Changing a minibinder against a GAF domain-containing protein

The target was a GAF domain-containing protein from Sphaerotilaceae.

Target sequence: MLTPPVLNDEIERLESLRNLLILDSPQEQRFDWLVRYAAEQFDMPIAAFSLIDDRRQWFKAKIGLEVNETPRDISFCGHAIANDEIFIVEDALDDERFFDNPLVTEGLKIRFYAGAAVKSPDGKRIGVLCVIDTKPRKLSSLQLQILNALRDLAASDFQTQPSAEG

Starting binder sequence: MSEKDEKVFKKIMKLVNKEIKEFEENPDEDLEERVEKTEEKLKEIAKEMEDKDGRDFFYGIALLVMILVMKAIEEEREKEKQ

Here is the predicted structure of the unmutated complex.
Amino acid sequence: MLTPPVLNDEIERLESLRNLLILDSPQEQRFDWLVRYAAEQFDMPIAAFSLIDDRRQWFKAKIGLEVNETPRDISFCGHAIANDEIFIVEDALDDERFFDNPLVTEGLKIRFYAGAAVKSPDGKRIGVLCVIDTKPRKLSSLQLQILNALRDLAASDFQTQPSAEG
Amino acid sequence: MSEKDEKVFKKIMKLVNKEIKEFEENPDEDLEERVEKTEEKLKEIAKEMEDKDGRDFFYGIALLVMILVMKAIEEEREKEKQ
């Protein structure tokens, strides 16, 4: 199992995340409906808006997940915040990074993951909008554009960040 | 969410996906004109939702997704002209 990287700007990233005051905050309809839209758009059983804290991923909004957080070390979203490009695992059982990951071998039995990193107003990748399936999938170029659009909408809900495409 | 509202969700998503695909397939089409026509259709479909708060959020997300994706398609077209 490959653990997520620690980013070069991790101290600043975590400071940015914590300054949002979003961690452990109550559920909000704006994110709940965004995540529901994503699940329905891609016809997938699992979708989430996760925030990547120091040692955990915490779910601001979720569909198909029973827990409010997981360790960061087992997360797919921890890998997704490393870059601006959508992080995709088409089949986790065929991926050397994830085939032995607890989220793949037990519980959820994840097969497909796609996650787009969400930026704070100061440009730090603090969270992820993701869609997940228990069977392998491929996304078209158009579907990737749609996921990027949904990610941009999640980012626009922070008051100091302009509502713009990435 | 009610079974009726789920059907409205699917109608809205099918319309958005169709309009994006048609815009992608018609490179001479004006983005603003297509968005205006689709917004009118989306408003009519959204009126069928019983969940008023859900209607407003879902309609807003659908409209903005469509706009953002169509802009990305235009930007890609501009790169190909270079």

All structures and binding changes described here were computed for each variant, not measured.

The first variant, F9Y in the binder's first helix, was predicted to be strongly deleterious. F9 had rested against target R36, but with tyrosine there the binder could not be placed reliably. Tyrosine adds only a hydroxyl, so this site may tolerate a polar tip poorly, though no trustworthy contacts were available to confirm that.

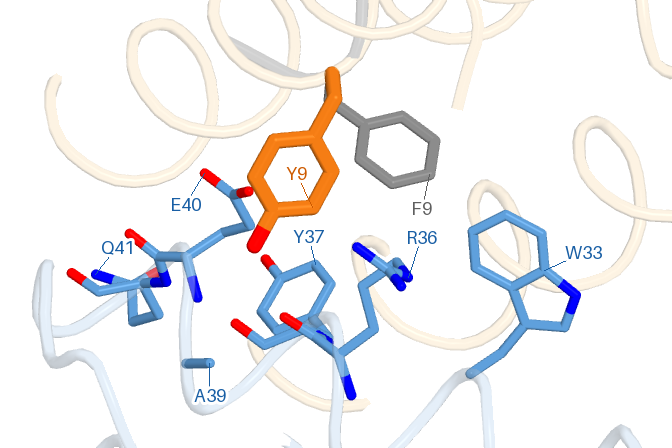
F9Y laid onto the earlier pose near target R36, Y37 and E40, with the old side chain gray, the new one orange and target residues blue. Each close-up shows one of several predicted models, with close polar atoms joined by dashes; the text follows the consensus of the predictions, so the two can differ.

L68I, in the binder's third helix, was predicted to be deleterious. Leucine had touched target A149 and L153, whereas isoleucine kept only A149, and the binder shifted. Isoleucine branches closer to the backbone, which probably left it less able to reach L153.

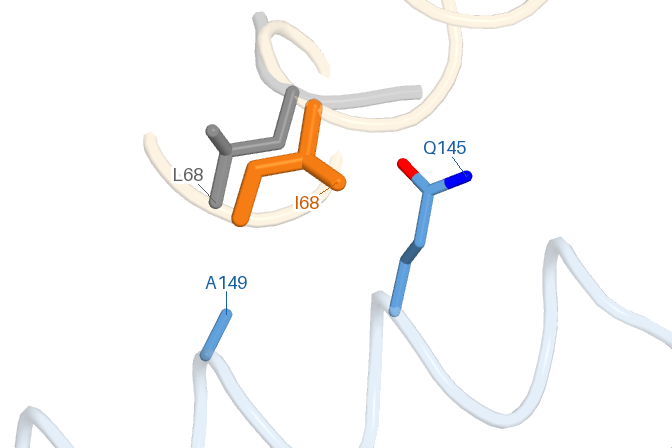
L68I near target Q145 and A149, with the old binder laid onto the new pose.

Together, M1E, I61F and E76N were predicted to be strongly deleterious. At the binder's flexible start, E1 gave up the methionine's contact with target W33. In the third helix, F61 traded target Y37 for L153, and N76 settled against target L142 and Q145. The binder moved, and its A62 also left Y37. The bulky ring may have disturbed the fit, but the changes could not be judged separately.

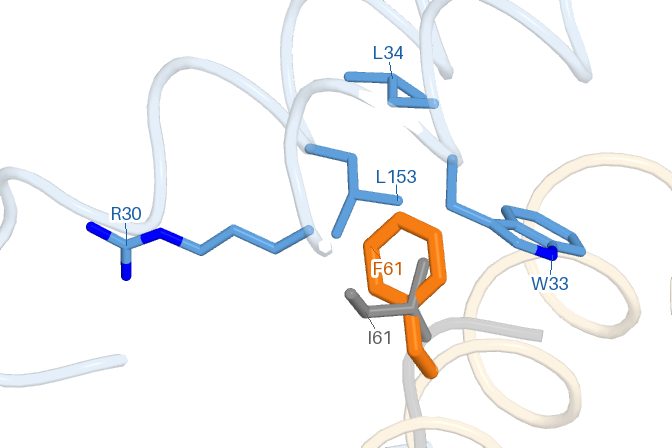
I61F near target W33, L34 and L153, with the old binder laid onto the new pose.

G54M, in the third helix, was predicted to be beneficial and gave the best design so far. Glycine had hardly reached target W33, while methionine lay against it. A flexible, nonpolar side chain suits a broad tryptophan ring, and methionine also favors a helix more than glycine does. As the pose adjusted, binder D53 met W33 and binder E6 formed a salt bridge with target R36, though binder I20 left target L142.

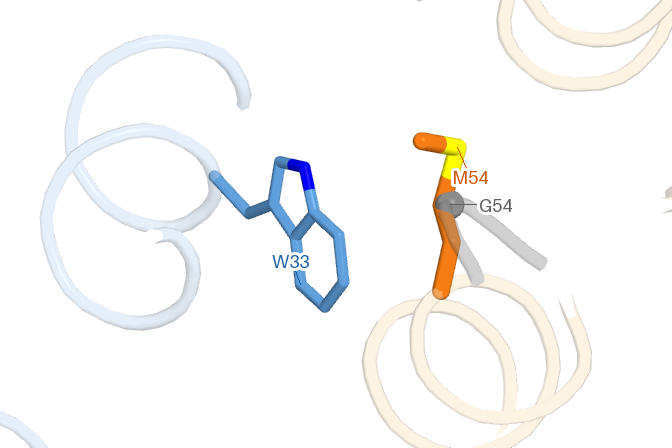
G54M beside target W33.

The next variant, combining E6M, D51L and D53R, was predicted to be strongly deleterious. In the first helix, M6 lay against target E40 and could not make the salt bridge to R36. Binder L51, in a loop, found no lasting partner, and R53 left target W33 for Q29. Binder F58 also lost target Y37. Poorer coverage of these aromatic residues may have mattered, as may the removal of negative charge.

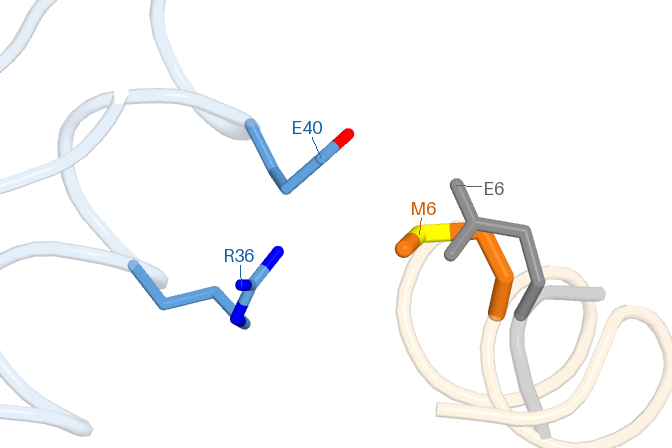
E6M near target R36 and E40, with the old binder laid onto the new pose.

F57Y, in the third helix, was predicted to be deleterious. Phenylalanine had touched target W33 and L34; tyrosine kept W33 but exchanged nonpolar L34 for polar Q29 and R30. Binder E6 also lost its salt bridge and lay near the like-charged target E40. In this setting, the new contacts apparently did not repay those losses.

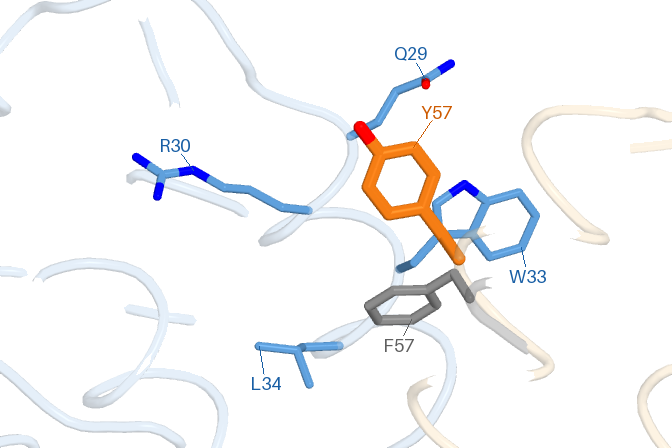
F57Y among target Q29, R30, W33 and L34.

A strongly deleterious effect was predicted for M1N, D53F and M54I together. Binder position 1 went from grazing target R36 to having no stable contact. F53 left target W33 for R30, while I54 still touched W33 and added Q29. Isoleucine may have covered the ring less well than methionine, but the contacts did not clearly account for so large a drop.

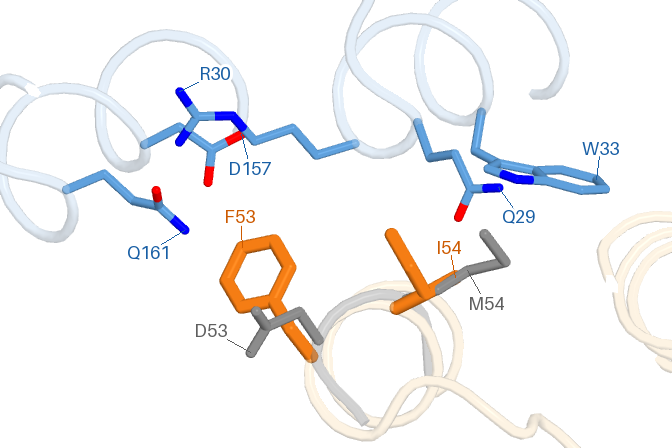
M54I and D53F near target Q29, R30 and W33, with the old binder laid onto the new pose.

D53E alone was predicted to be neutral and was not carried forward. Glutamate lay against target W33 just as aspartate had. With the charge and the contact both preserved, the extra length seemed to matter little.

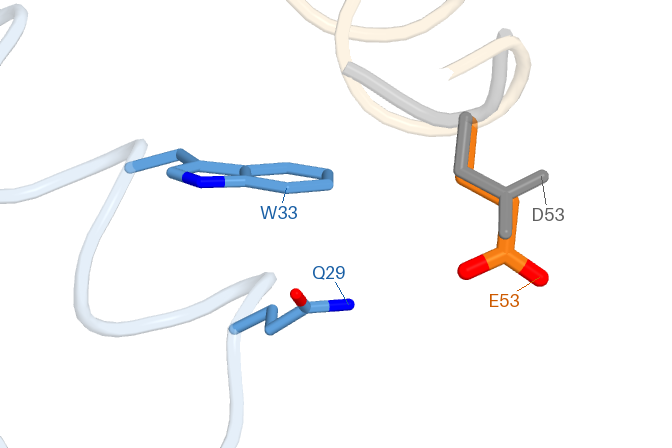
D53E near target Q29 and W33.

E6L, F9E and M13E, all in the first helix, were predicted to be strongly deleterious as a group. Binder E6 had paired with target R36, F9 had covered R36, Y37 and E40, and M13 had covered Y37, E40 and Q41. The variant had no dependable binding pose. Putting carboxylates in place of nonpolar side chains beside the acidic E40 plausibly caused repulsion, and the salt bridge was no longer possible.

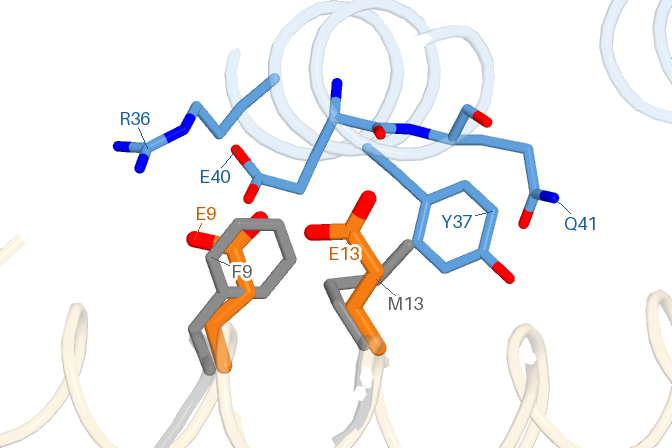
F9E and M13E laid onto the earlier pose near target R36, Y37, E40 and Q41.

For F58D, I61A and A72L, all in the third helix, the prediction was strongly deleterious. Binder F58 had spanned target W33 and Y37, whereas D58 only hydrogen-bonded to W33. I61 had reached target Y37, L150 and L153, but the small A61 touched just W33. L72 made firmer contact with target Q145, and the pose shifted. A hydrogen bond and some packing at the edge probably could not replace the nonpolar bulk lost from the center.

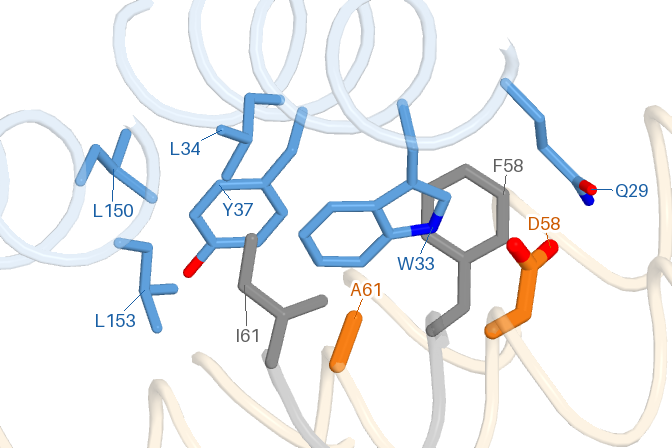
I61A and F58D near target W33, Y37, L150 and L153.

The combination of M13I, F57Y and I61L was predicted to be beneficial and became the best design so far, retaining G54M. Binder I13 kept the methionine's partners, target Y37, E40 and Q41. Y57 lay against target R30 and W33 and now hydrogen-bonded to the R30 backbone. L61 touched target L34, Y37 and L153. Elsewhere, binder I20, V65 and L68 regained target L142, L150 and L153, respectively, while the salt bridges from binder E6 and K10 disappeared.

F57Y had been unfavorable alone, so either its effect depended on its neighbors or the other changes outweighed it. One possibility is that L61 covered the L34 surface that tyrosine vacated, although no variant isolated that effect.

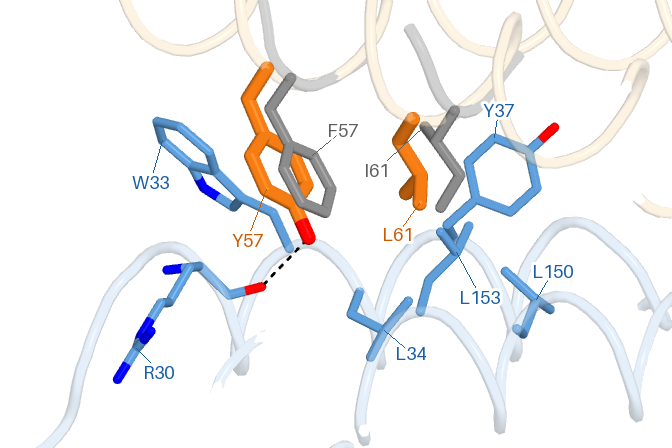
I61L and F57Y near target R30, W33, L34, Y37 and L153.

I20N, Y57W and A72R were together predicted to be deleterious. In the first helix, N20 still touched target L142, but offered that nonpolar residue a polar amide. W57 stayed against target R30 and W33 without the backbone hydrogen bond, and binder D53 lost W33. R72 reached target Q145 and N148 and formed a salt bridge with D152, but also approached the positive R151, which may have offset that attraction.

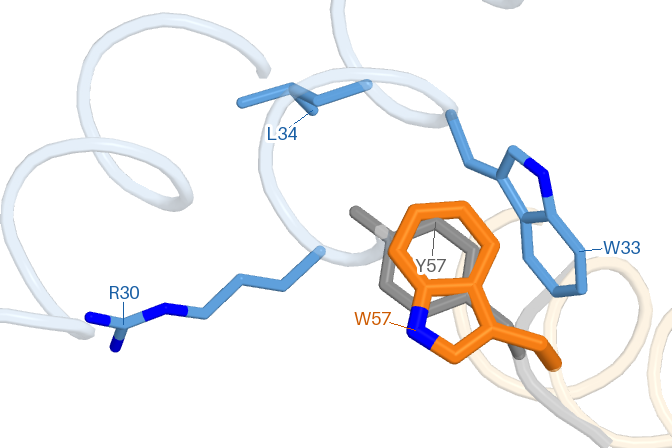
Y57W near target R30, W33 and L34.

F9L was predicted to be beneficial and was added to the best design so far. Leucine kept the phenylalanine's contacts with target Y37 and E40 and dropped the one with R36, so additional contacts did not explain the gain. Taken with the tyrosine and glutamate variants, this suggested that binder position 9 favors a nonpolar side chain, with a compact one perhaps fitting more easily.

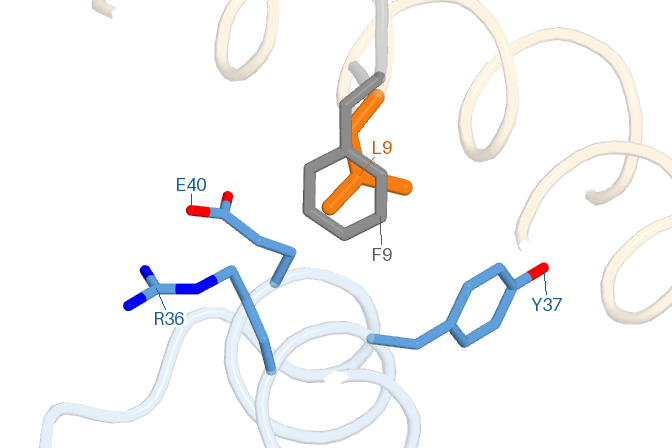
F9L beside target R36, Y37 and E40.

The variant carrying Y57Q, L64F and V65I, all in the third helix, was predicted to be deleterious. Q57 kept target W33 but lost both the packing and the hydrogen bond with R30, and binder D53 left W33. F64 touched target L153 as leucine had, while I65 extended from target L150 to Y37 and L153. The larger side chains may have crowded the interface, or simply failed to make up for the missing tyrosine.

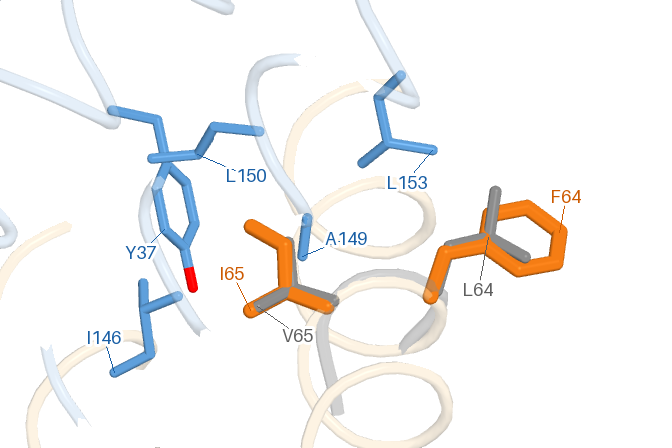
V65I and L64F near target Y37, L150 and L153.

M1I, A62M and V65F were jointly predicted to be strongly deleterious. Binder M1 had touched target R36, while the small A62 and V65 had sat against target Y37 and L150. No reliable pose emerged after the changes. Overfilling the space between the binder's third helix and the target is a plausible explanation, though an unconfirmed one.

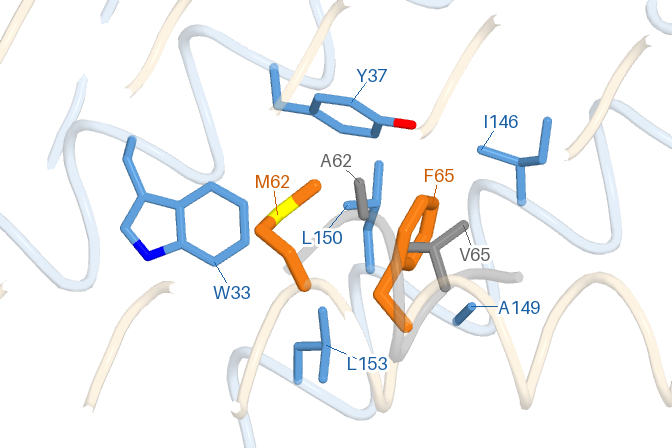
V65F and A62M laid onto the earlier pose near target Y37, I146 and L150.

The best design overall carried F9L, M13I, G54M, F57Y and I61L. It was predicted to bind far better than the starting design, and its interface was modelled with confidence.

Final binder sequence: MSEKDEKVLKKIIKLVNKEIKEFEENPDEDLEERVEKTEEKLKEIAKEMEDKDMRDYFYGLALLVMILVMKAIEEEREKEKQ

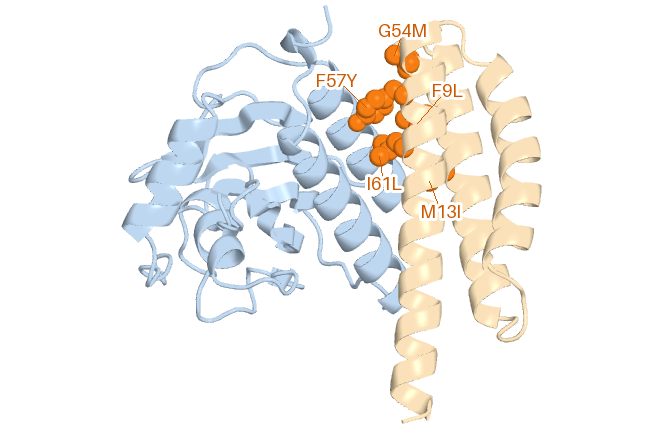
The final complex, with the target pale blue, the binder pale orange and the side chains that differ from the start shown as orange spheres.

On this target, the predictions favor well-fitted nonpolar coverage of W33, Y37 and the patch formed by L34, A149, L150 and L153. In the binder's third helix, that means methionine at 54 against W33, phenylalanine at 58 across W33 and Y37, and leucines at 61, 64 and 68 on the patch, with small residues at 62 and 65. Binder position 53 accepts either acidic residue. Tyrosine at 57 can hydrogen-bond to the target's R30 backbone, but it was favored only alongside I13 and L61.

In the binder's first helix, the predictions favor leucine at 9 and accommodate isoleucine at 13, both against target Y37 and E40. The best design also keeps binder N17 hydrogen-bonded to target Q41 and binder I20 against target L142.

The predictions argue against tyrosine at binder position 9 and isoleucine at 68. With less certainty, since these changes came in groups, they also disfavor acidic residues at 9, 13 or 58, alanine or phenylalanine at 61, and extra bulk at 62 or 65. They give little reason to trade central packing for salt bridges, which the best design did without.